The target is a bacterial DUF4242 domain-containing protein.

Target sequence: MQVYMVERSLKGIQMNDLAAAQKRAISTGVEMTQAGIPVRYIRSTFAPDSGRCMCLFEANDAEQVKKLNETANIPFDNIVPALDLTP

Starting nanobody binder, numbered sequentially along its chain: QVQLVESGGGLVQPGGSLRLSCVASGFTFSSSTNVTMGWFRQAPGKEREGLSLIHSKSDSTTSYSDSVKGRFTISRDNAKNTVYLQMNSLKPEDTAVYYCVALLPLPDPVKSYWGQGTQVTVSS

The two are predicted to dock like this:
């Protein structure tokens, strides 16, 4: 399993819609994992003024992350391999 | 009521082929915005293995299992509300129950639906 960073532009998104999108990312990952496709939402950072969003996922490849985002109907600009650096 | 019905399983010799079908009811795959359908399998004593997914608005497909890569192909027939799994060059290791899955985004949260499964047995 590797970490992937999804970059998104969500300028103007209302907080209710952002929360709903996060729920879809989480639930889609759970449902895909239950169907034998391991993929998991980790966390995001979101800058409200610019709408810039960086979302972290754990998966076996980027195509699993792409399919998650397509199913969850969450727009994205790109998906890149990443390292989740924590304290 | 969402229902998925698999068919096309059975006994086949190594090197043979089968085509599994999954007929969906309770939603129209081609007219839905963000539905994903696909296949997974489970052999006795093994964890579920996701095979392939296809999105409702894209012909883009993803194969997730290295063990079936190049041998199994997902496709759809929108007129029949049906998704297929073409399985070629079958091996004894492919023996499993094969399940169709649909991931529906509405209502929130995303929910999966599974069929009852169809047995595929590959043996001499």
């Amino acid at each position: 399993m590797q970490v992937y960073m999804v970059e998104r532009s969500l300028k103007g998104i209302q907080m209710n819609d952002l929360a709903a999108a996060q729920k879809r990312a989480i639930s889609t990952g759970v449902e895909m994992t239950q169907a034998g496709i391991p993929v998991r939402y980790i966390r995001s950072t979101f800058a409200p003024d610019s709408g810039r969003c960086m979302c972290l996922f754990e998966a076996n490849d980027a195509e699993q992350v792409k399919k998650l985002n397509e199913t969850a109907n969450i727009p994205f600009d790109n998906i890149v391999p990443a390292l989740d650096l924590t304290p | 009521q969402v229902q998925l019905v698999e068919s096309g399983g059975g006994l086949v010799q190594p090197g043979g082929s089968l085509r599994l079908s999954c007929v969906a009811s309770g939603f129209t795959f081609s007219s839905s915005t963000n539905v994903t359908m696909g296949w997974f399998r489970q052999a006795p004593g093994k964890e579920r293995e996701g095979l392939s997914l296809i999105h409702s608005k894209s012909d883009s497909t993803t194969s997730y299992s290295d063990s079936v890569k190049g041998r199994f192909t997902i496709s759809r027939d929108n007129a029949k509300n049906t998704v297929y799994l073409q399985m070629n060059s079958l091996k004894p290791e492919d023996t499993a129950v094969y399940y169709c899955v649909a991931l529906l985004p509405l209502p929130d949260p995303v929910k999966s639906y599974w069929g009852q499964g169809t047995q595929v047995t590959v043996s001499s």

All structures here are computer models, and every effect on binding is predicted from them rather than measured.

The first round mutates S to Y at position 112, in the binder's CDR3 loop. The serine rests against target E31 and hydrogen-bonds to it through both side chain and backbone. This mutation within the binding region is predicted to disfavor binding strongly. The variant cannot be placed reliably on the target, perhaps because a ring does not fit where the serine sits. S112 stays.

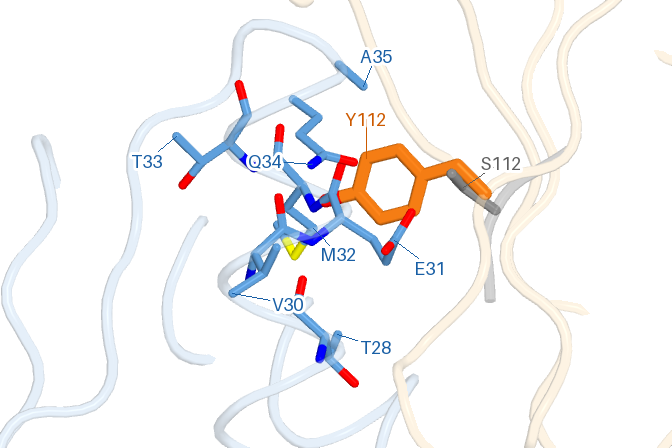
S to Y at position 112, overlaid on the earlier pose, with the old side chain gray, the new one orange, and target residues including E31 and Q34 blue. Throughout, dashed lines are the polar contacts of just the one model drawn; some don't hold up in repeat predictions, and the text doesn't count them.

Next comes H to N at position 55 in CDR2, where the histidine lies against target E70 and hydrogen-bonds to its backbone. The variant is predicted to engage the target much more strongly than the starting design. N55 only grazes target K67, E70 and T71, but binder N34 leaves target N73 and bonds to the backbones of E70 and T71. The smaller residue may let CDR1 settle against this helix. The mutation is carried forward.

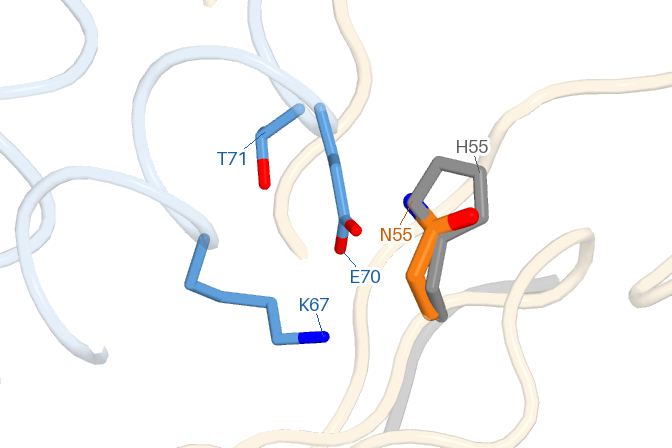
H to N at position 55, with target K67, E70 and T71.

The third round pairs S to T at position 58 in CDR2 with L to F at position 103 in CDR3. The serine skims target E70, while the leucine lies against E31 and T71. Applied to the best design so far, the pair sharply disfavors modelled binding and is dropped. T58 remains marginal and F103 reaches target M32 and A35 as well, but binder G50 loses its backbone bond to target G36, and CDR3 loses packing against target R24. The ring may be displacing its neighbors, though this round cannot separate the two mutations.

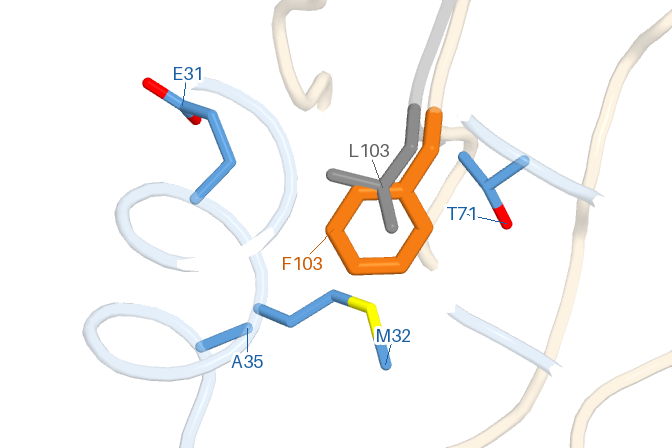
L to F at position 103 in the double variant, with target E31, M32, A35 and T71.

L to F at position 103 is then made alone, replacing the leucine that spans target E31 and T71. Due to this mutation, the predicted interaction is severely undermined. F103 touches target E31, M32 and A35 but not T71. Despite new framework contacts, backbone bonds from binder G50 to target G36 and from binder V110 to target S27 disappear. The ring alone is enough to do harm, probably by shifting how the binder sits, and leucine is retained.

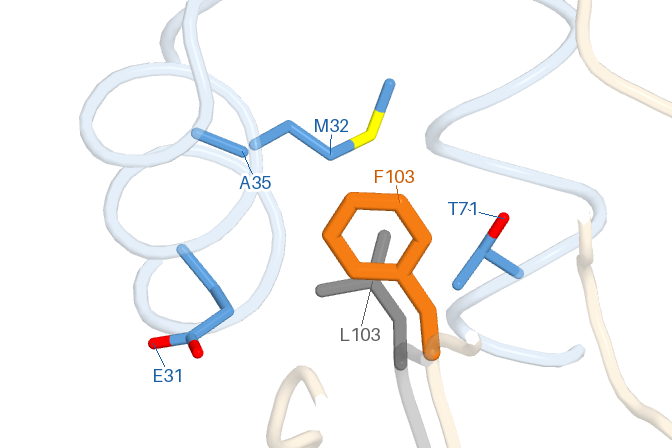
L to F at position 103 alone, with target E31, M32, A35 and T71.

The fifth round combines T to Q at position 36 in CDR1 with L to H at position 103. The threonine contacts target K67 and hydrogen-bonds to T71, which the leucine touches along with E31. These mutations within the binding region are predicted to disfavor binding heavily, and neither is kept. No dependable pose emerges. A longer amide and a polar ring may both fit poorly around target T71, but their shares in the loss are unknown.

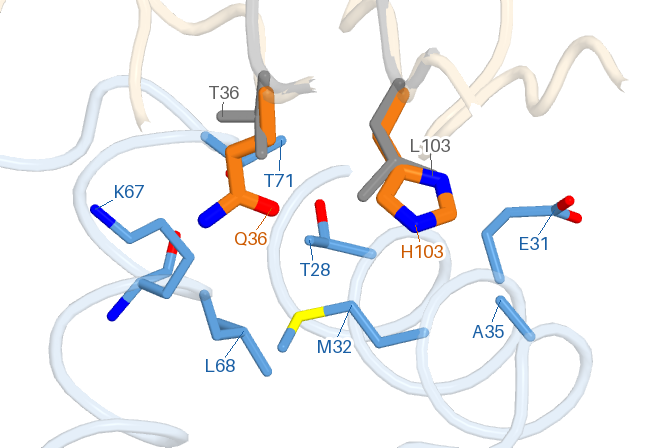
T to Q at position 36 and L to H at position 103, overlaid on the earlier pose near target E31, K67 and T71.

The next round makes L to V at position 103 and V to T at position 110, both in CDR3. The leucine meets target E31 and T71; the valine covers R24, S27 and T28, with its backbone bonded to S27. The variant is expected to engage the target far less strongly than the best design so far and is discarded. Its placement is uncertain. Shortening one nonpolar side chain and making the other polar could each weaken packing.

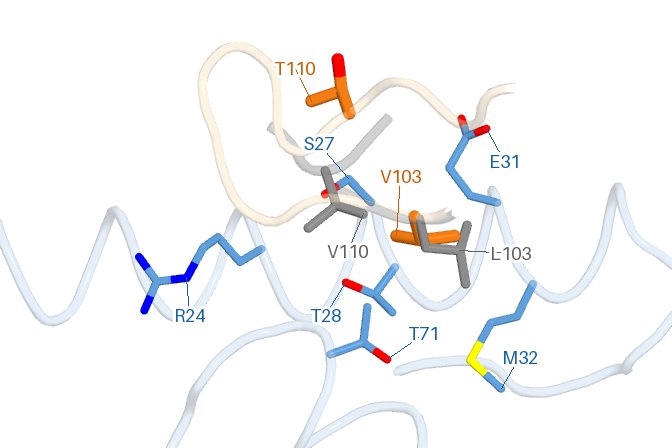
L to V at position 103 and V to T at position 110, overlaid on the earlier pose near target S27, T28, E31 and T71.

S to T at position 58 now appears alone, at the serine that skims target E70. Applied to the best design so far, it is about neutral for predicted binding. The threonine touches E70 and hydrogen-bonds to it, yet this brings no clear benefit, possibly because the bond merely replaces one to water. Serine remains.

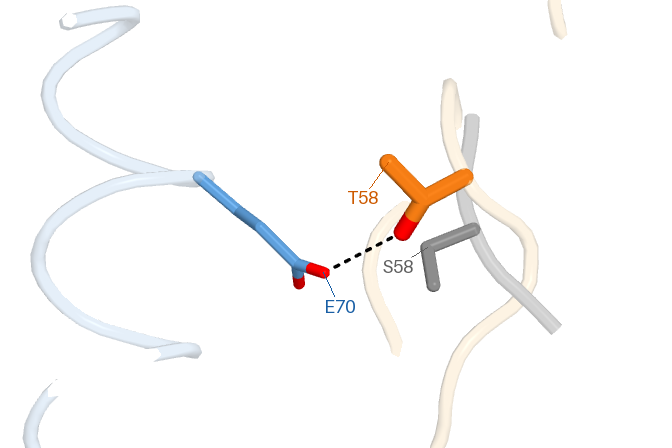
S to T at position 58, with target E70.

The eighth round mutates S to R at position 112, the binder's hydrogen-bonding partner for target E31. Due to this mutation, the computed interaction is greatly undermined, and serine is kept. Although arginine complements glutamate in charge, no credible bound arrangement is found. Together with the tyrosine result, this suggests that small size matters more here than charge.

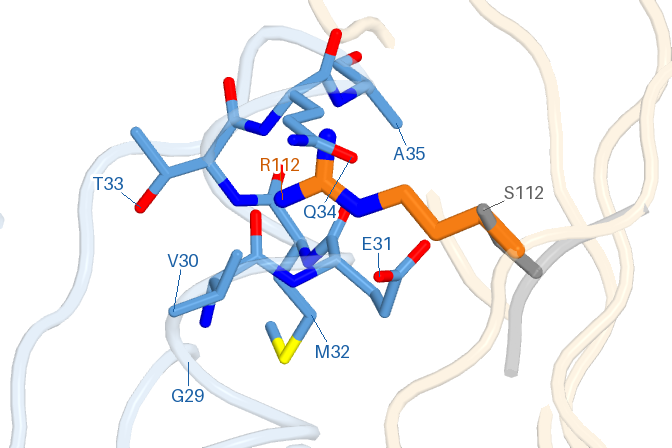
S to R at position 112, overlaid on the earlier pose near target E31 and Q34.

N to D at position 55 follows, replacing the amide that grazes target K67, E70 and T71. This mutation within the binding region is predicted to disfavor binding. D55 forms a salt bridge with target K67 but also lies near the negative E70, and binder N34 loses both bonds to the target backbone. Repulsion and lost bonds plausibly outweigh the new ion pair, so N55 stays.

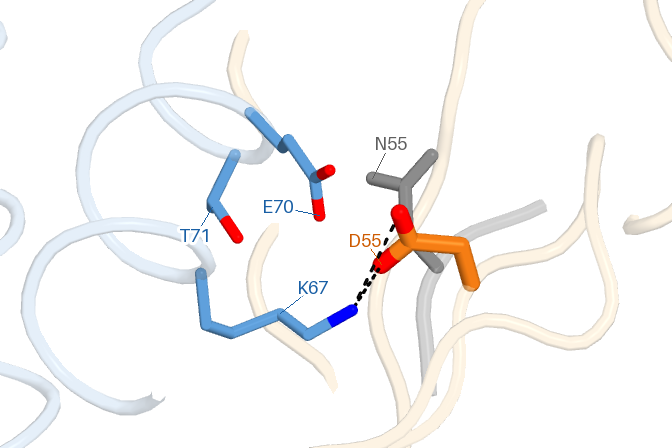
N to D at position 55, with target K67, E70 and T71.

The tenth round makes P to Y at position 109 in CDR3, where proline leans on target S27. The variant is predicted to engage the target more strongly than the best design so far and takes its place. Tyrosine touches the same S27, but the loop's contacts shift: the backbone of binder P107 bonds to target R24, and binder D108 moves from R24 to target A20 and K23. Binder L103 and V110 give up some packing. Release from proline's constraint may matter more than the new ring.

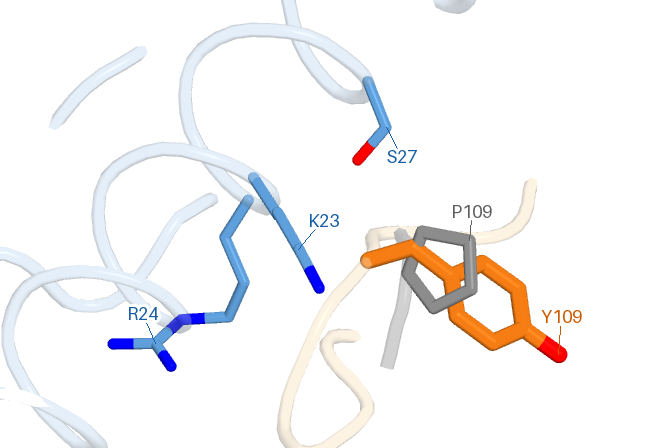
P to Y at position 109, with target K23, R24 and S27.

Also in CDR3, P to A at position 105 is combined with L to G at position 106. Both original residues lightly brush target R24, and the proline also brushes T71. Applied to the best design so far, the pair favors predicted binding, and both are carried forward. The new residues are just as peripheral. Elsewhere, binder T62 gains contact with target Q64 and binder S112 a backbone bond to target E31, while binder N34 loses its bond to target T71 and binder V110 its contact with target R24. A slimmer, more pliable loop may seat better, though neither mutation can be credited alone.

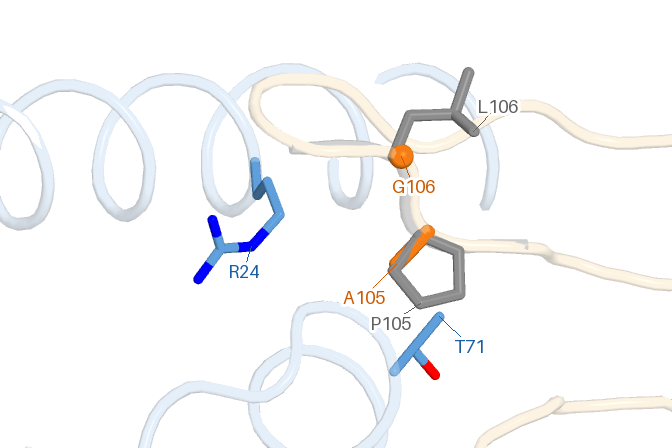
P to A at position 105 and L to G at position 106, with target R24 and T71.

The twelfth round mutates T to E at position 62 in CDR2, where threonine rests on target Q64 and K67. The modelled interaction is essentially undisturbed by this mutation. The glutamate lies against target E63 despite their like charges, and binder L53 and S60 each lose a contact. The contacts do not explain this tolerance. Threonine is retained.

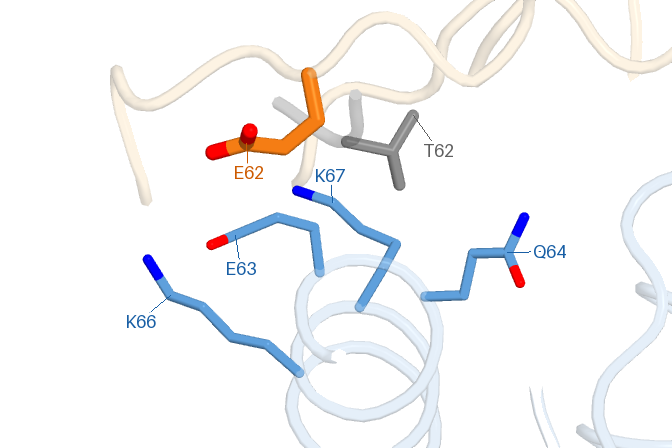
T to E at position 62, with target E63, Q64, K66 and K67.

Next is A to V at position 105, where alanine scarcely reaches target R24 and T71. This mutation within the binding region is predicted to disfavor binding strongly and is dropped. Valine presses against target R24, T71 and A72, but across the interface binder S58, S60 and T62 lose interactions with target E70, K67 and Q64, respectively. The branched side chain may act as a wedge that loosens CDR2.

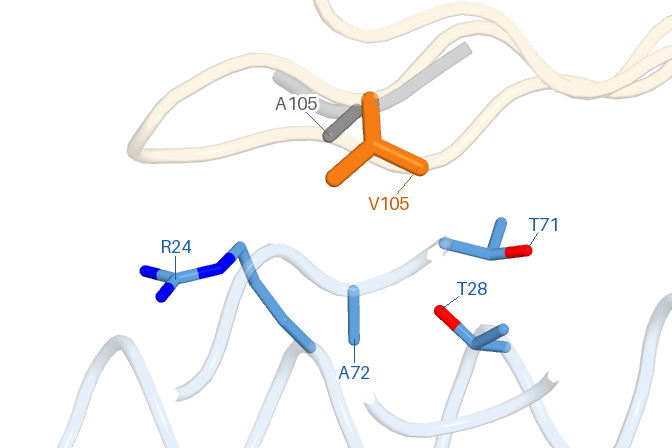
A to V at position 105, with target R24, T28, T71 and A72.

T to A at position 62 then trims the side chain resting on target Q64 and K67. The variant is expected to engage the target about as strongly as the best design so far, which stays unchanged. Alanine makes only glancing contact with target E63 and K67, and gains and losses elsewhere appear to balance. As with glutamate, this side chain seems to matter little.

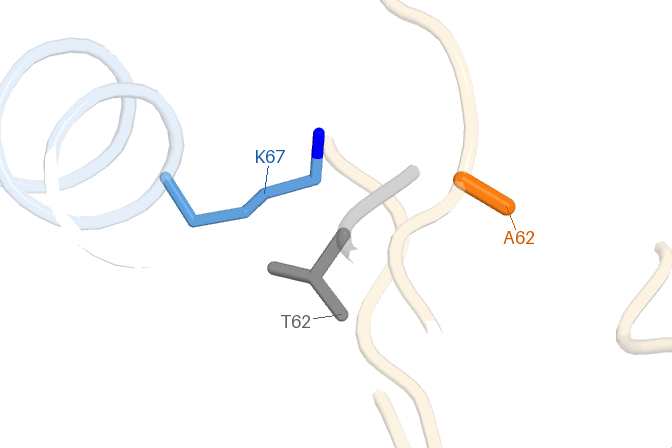
T to A at position 62, with the earlier binder overlaid on the new pose beside target K67.

The fifteenth round joins Y to D at position 109 with V to Y at position 110. The original tyrosine now only skims target R24 and S27, while the valine touches T28 and bonds to S27 through its backbone. Applied to the best design so far, the pair greatly disfavors predicted binding and is rejected. No trustworthy pose results. Crowding at position 110 is plausible, but the new charge could also contribute.

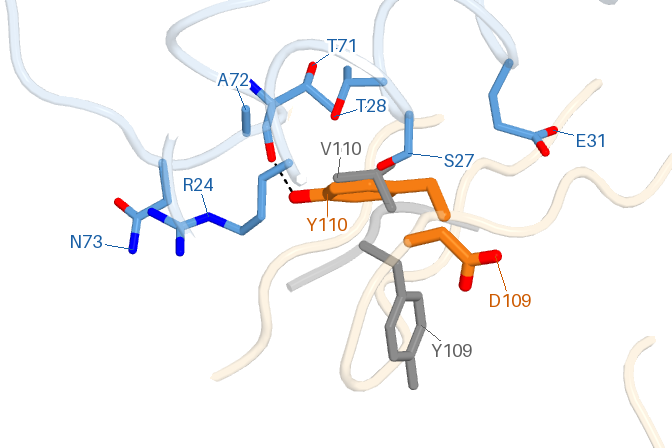
Y to D at position 109 and V to Y at position 110, with target R24, S27, T28 and E31.

V to S at position 110 follows, changing only the valine beside target S27 and T28. Due to this mutation, the predicted interaction is undermined, and valine stays. Serine keeps the backbone bond to S27 and adds a hydrogen bond to T28, but binder L103 loses packing against target T71, as does binder D108 against target A20 and K23. New polar bonds here and nearby apparently do not repay the lost packing.

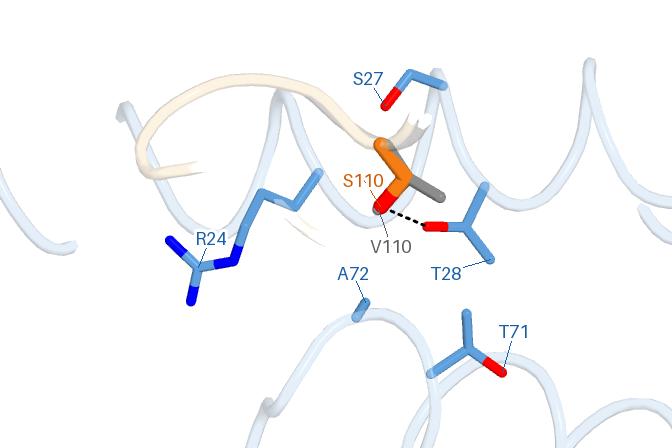
V to S at position 110, with target R24, S27, T28 and T71.

The seventeenth round makes Y to W at position 109, where tyrosine skims target R24 and S27. This mutation has a roughly neutral predicted influence on binding and is not adopted. Tryptophan touches the same residues just as lightly, consistent with the earlier gain arising from the removal of proline rather than from a particular ring.

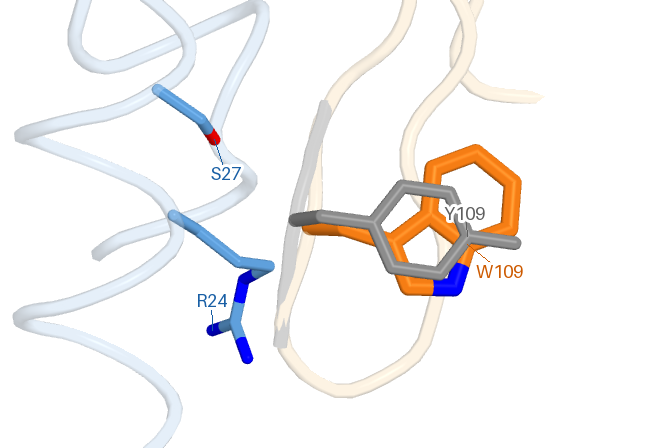
Y to W at position 109, with target R24 and S27.

The best design overall carries H to N at position 55, P to A at position 105, L to G at position 106 and P to Y at position 109. It is predicted to bind far better than the starting design, and its interface is modelled with confidence.

Final sequence: QVQLVESGGGLVQPGGSLRLSCVASGFTFSSSTNVTMGWFRQAPGKEREGLSLINSKSDSTTSYSDSVKGRFTISRDNAKNTVYLQMNSLKPEDTAVYYCVALLAGPDYVKSYWGQGTQVTVSS

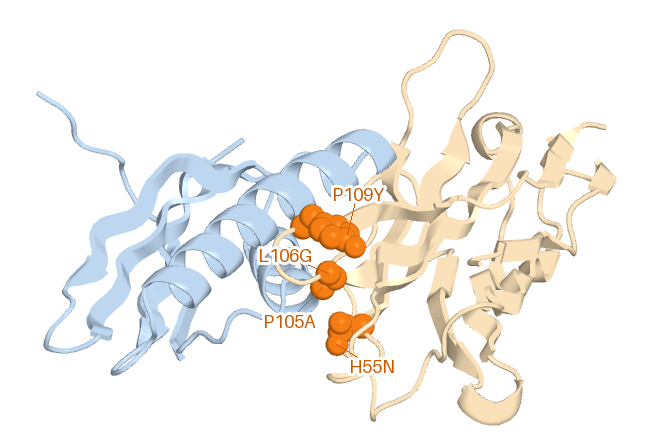
The final complex, with the target pale blue, the binder pale orange and the side chains that differ from the start as orange spheres.

The predictions favor a binder that meets two helical stretches of the target, A20 to A35 and E63 to A72, with modestly sized side chains. At the center, they favor a small hydrogen-bonding serine at binder position 112 for target E31, an aliphatic leucine at 103 between target E31 and T71, and a compact nonpolar valine at 110 against target T28. Neutral polar binder residues N34, T36, N55, S58 and S60 meet the target's K67, E70 and T71. Binder F40, R48, G50, L53 and W114 cover target Q34 to I37, although their preferences are untested.

The models also favor the small alanine and glycine pair at binder positions 105 and 106, and tyrosine or tryptophan over proline at 109, while 58 and 62 tolerate the single changes tried. They disfavor bulk at 112, an aromatic ring at 103, branching at 105, serine at 110, and histidine or a negative charge at 55. On this surface, an added local contact is generally not predicted to help when it costs interactions elsewhere.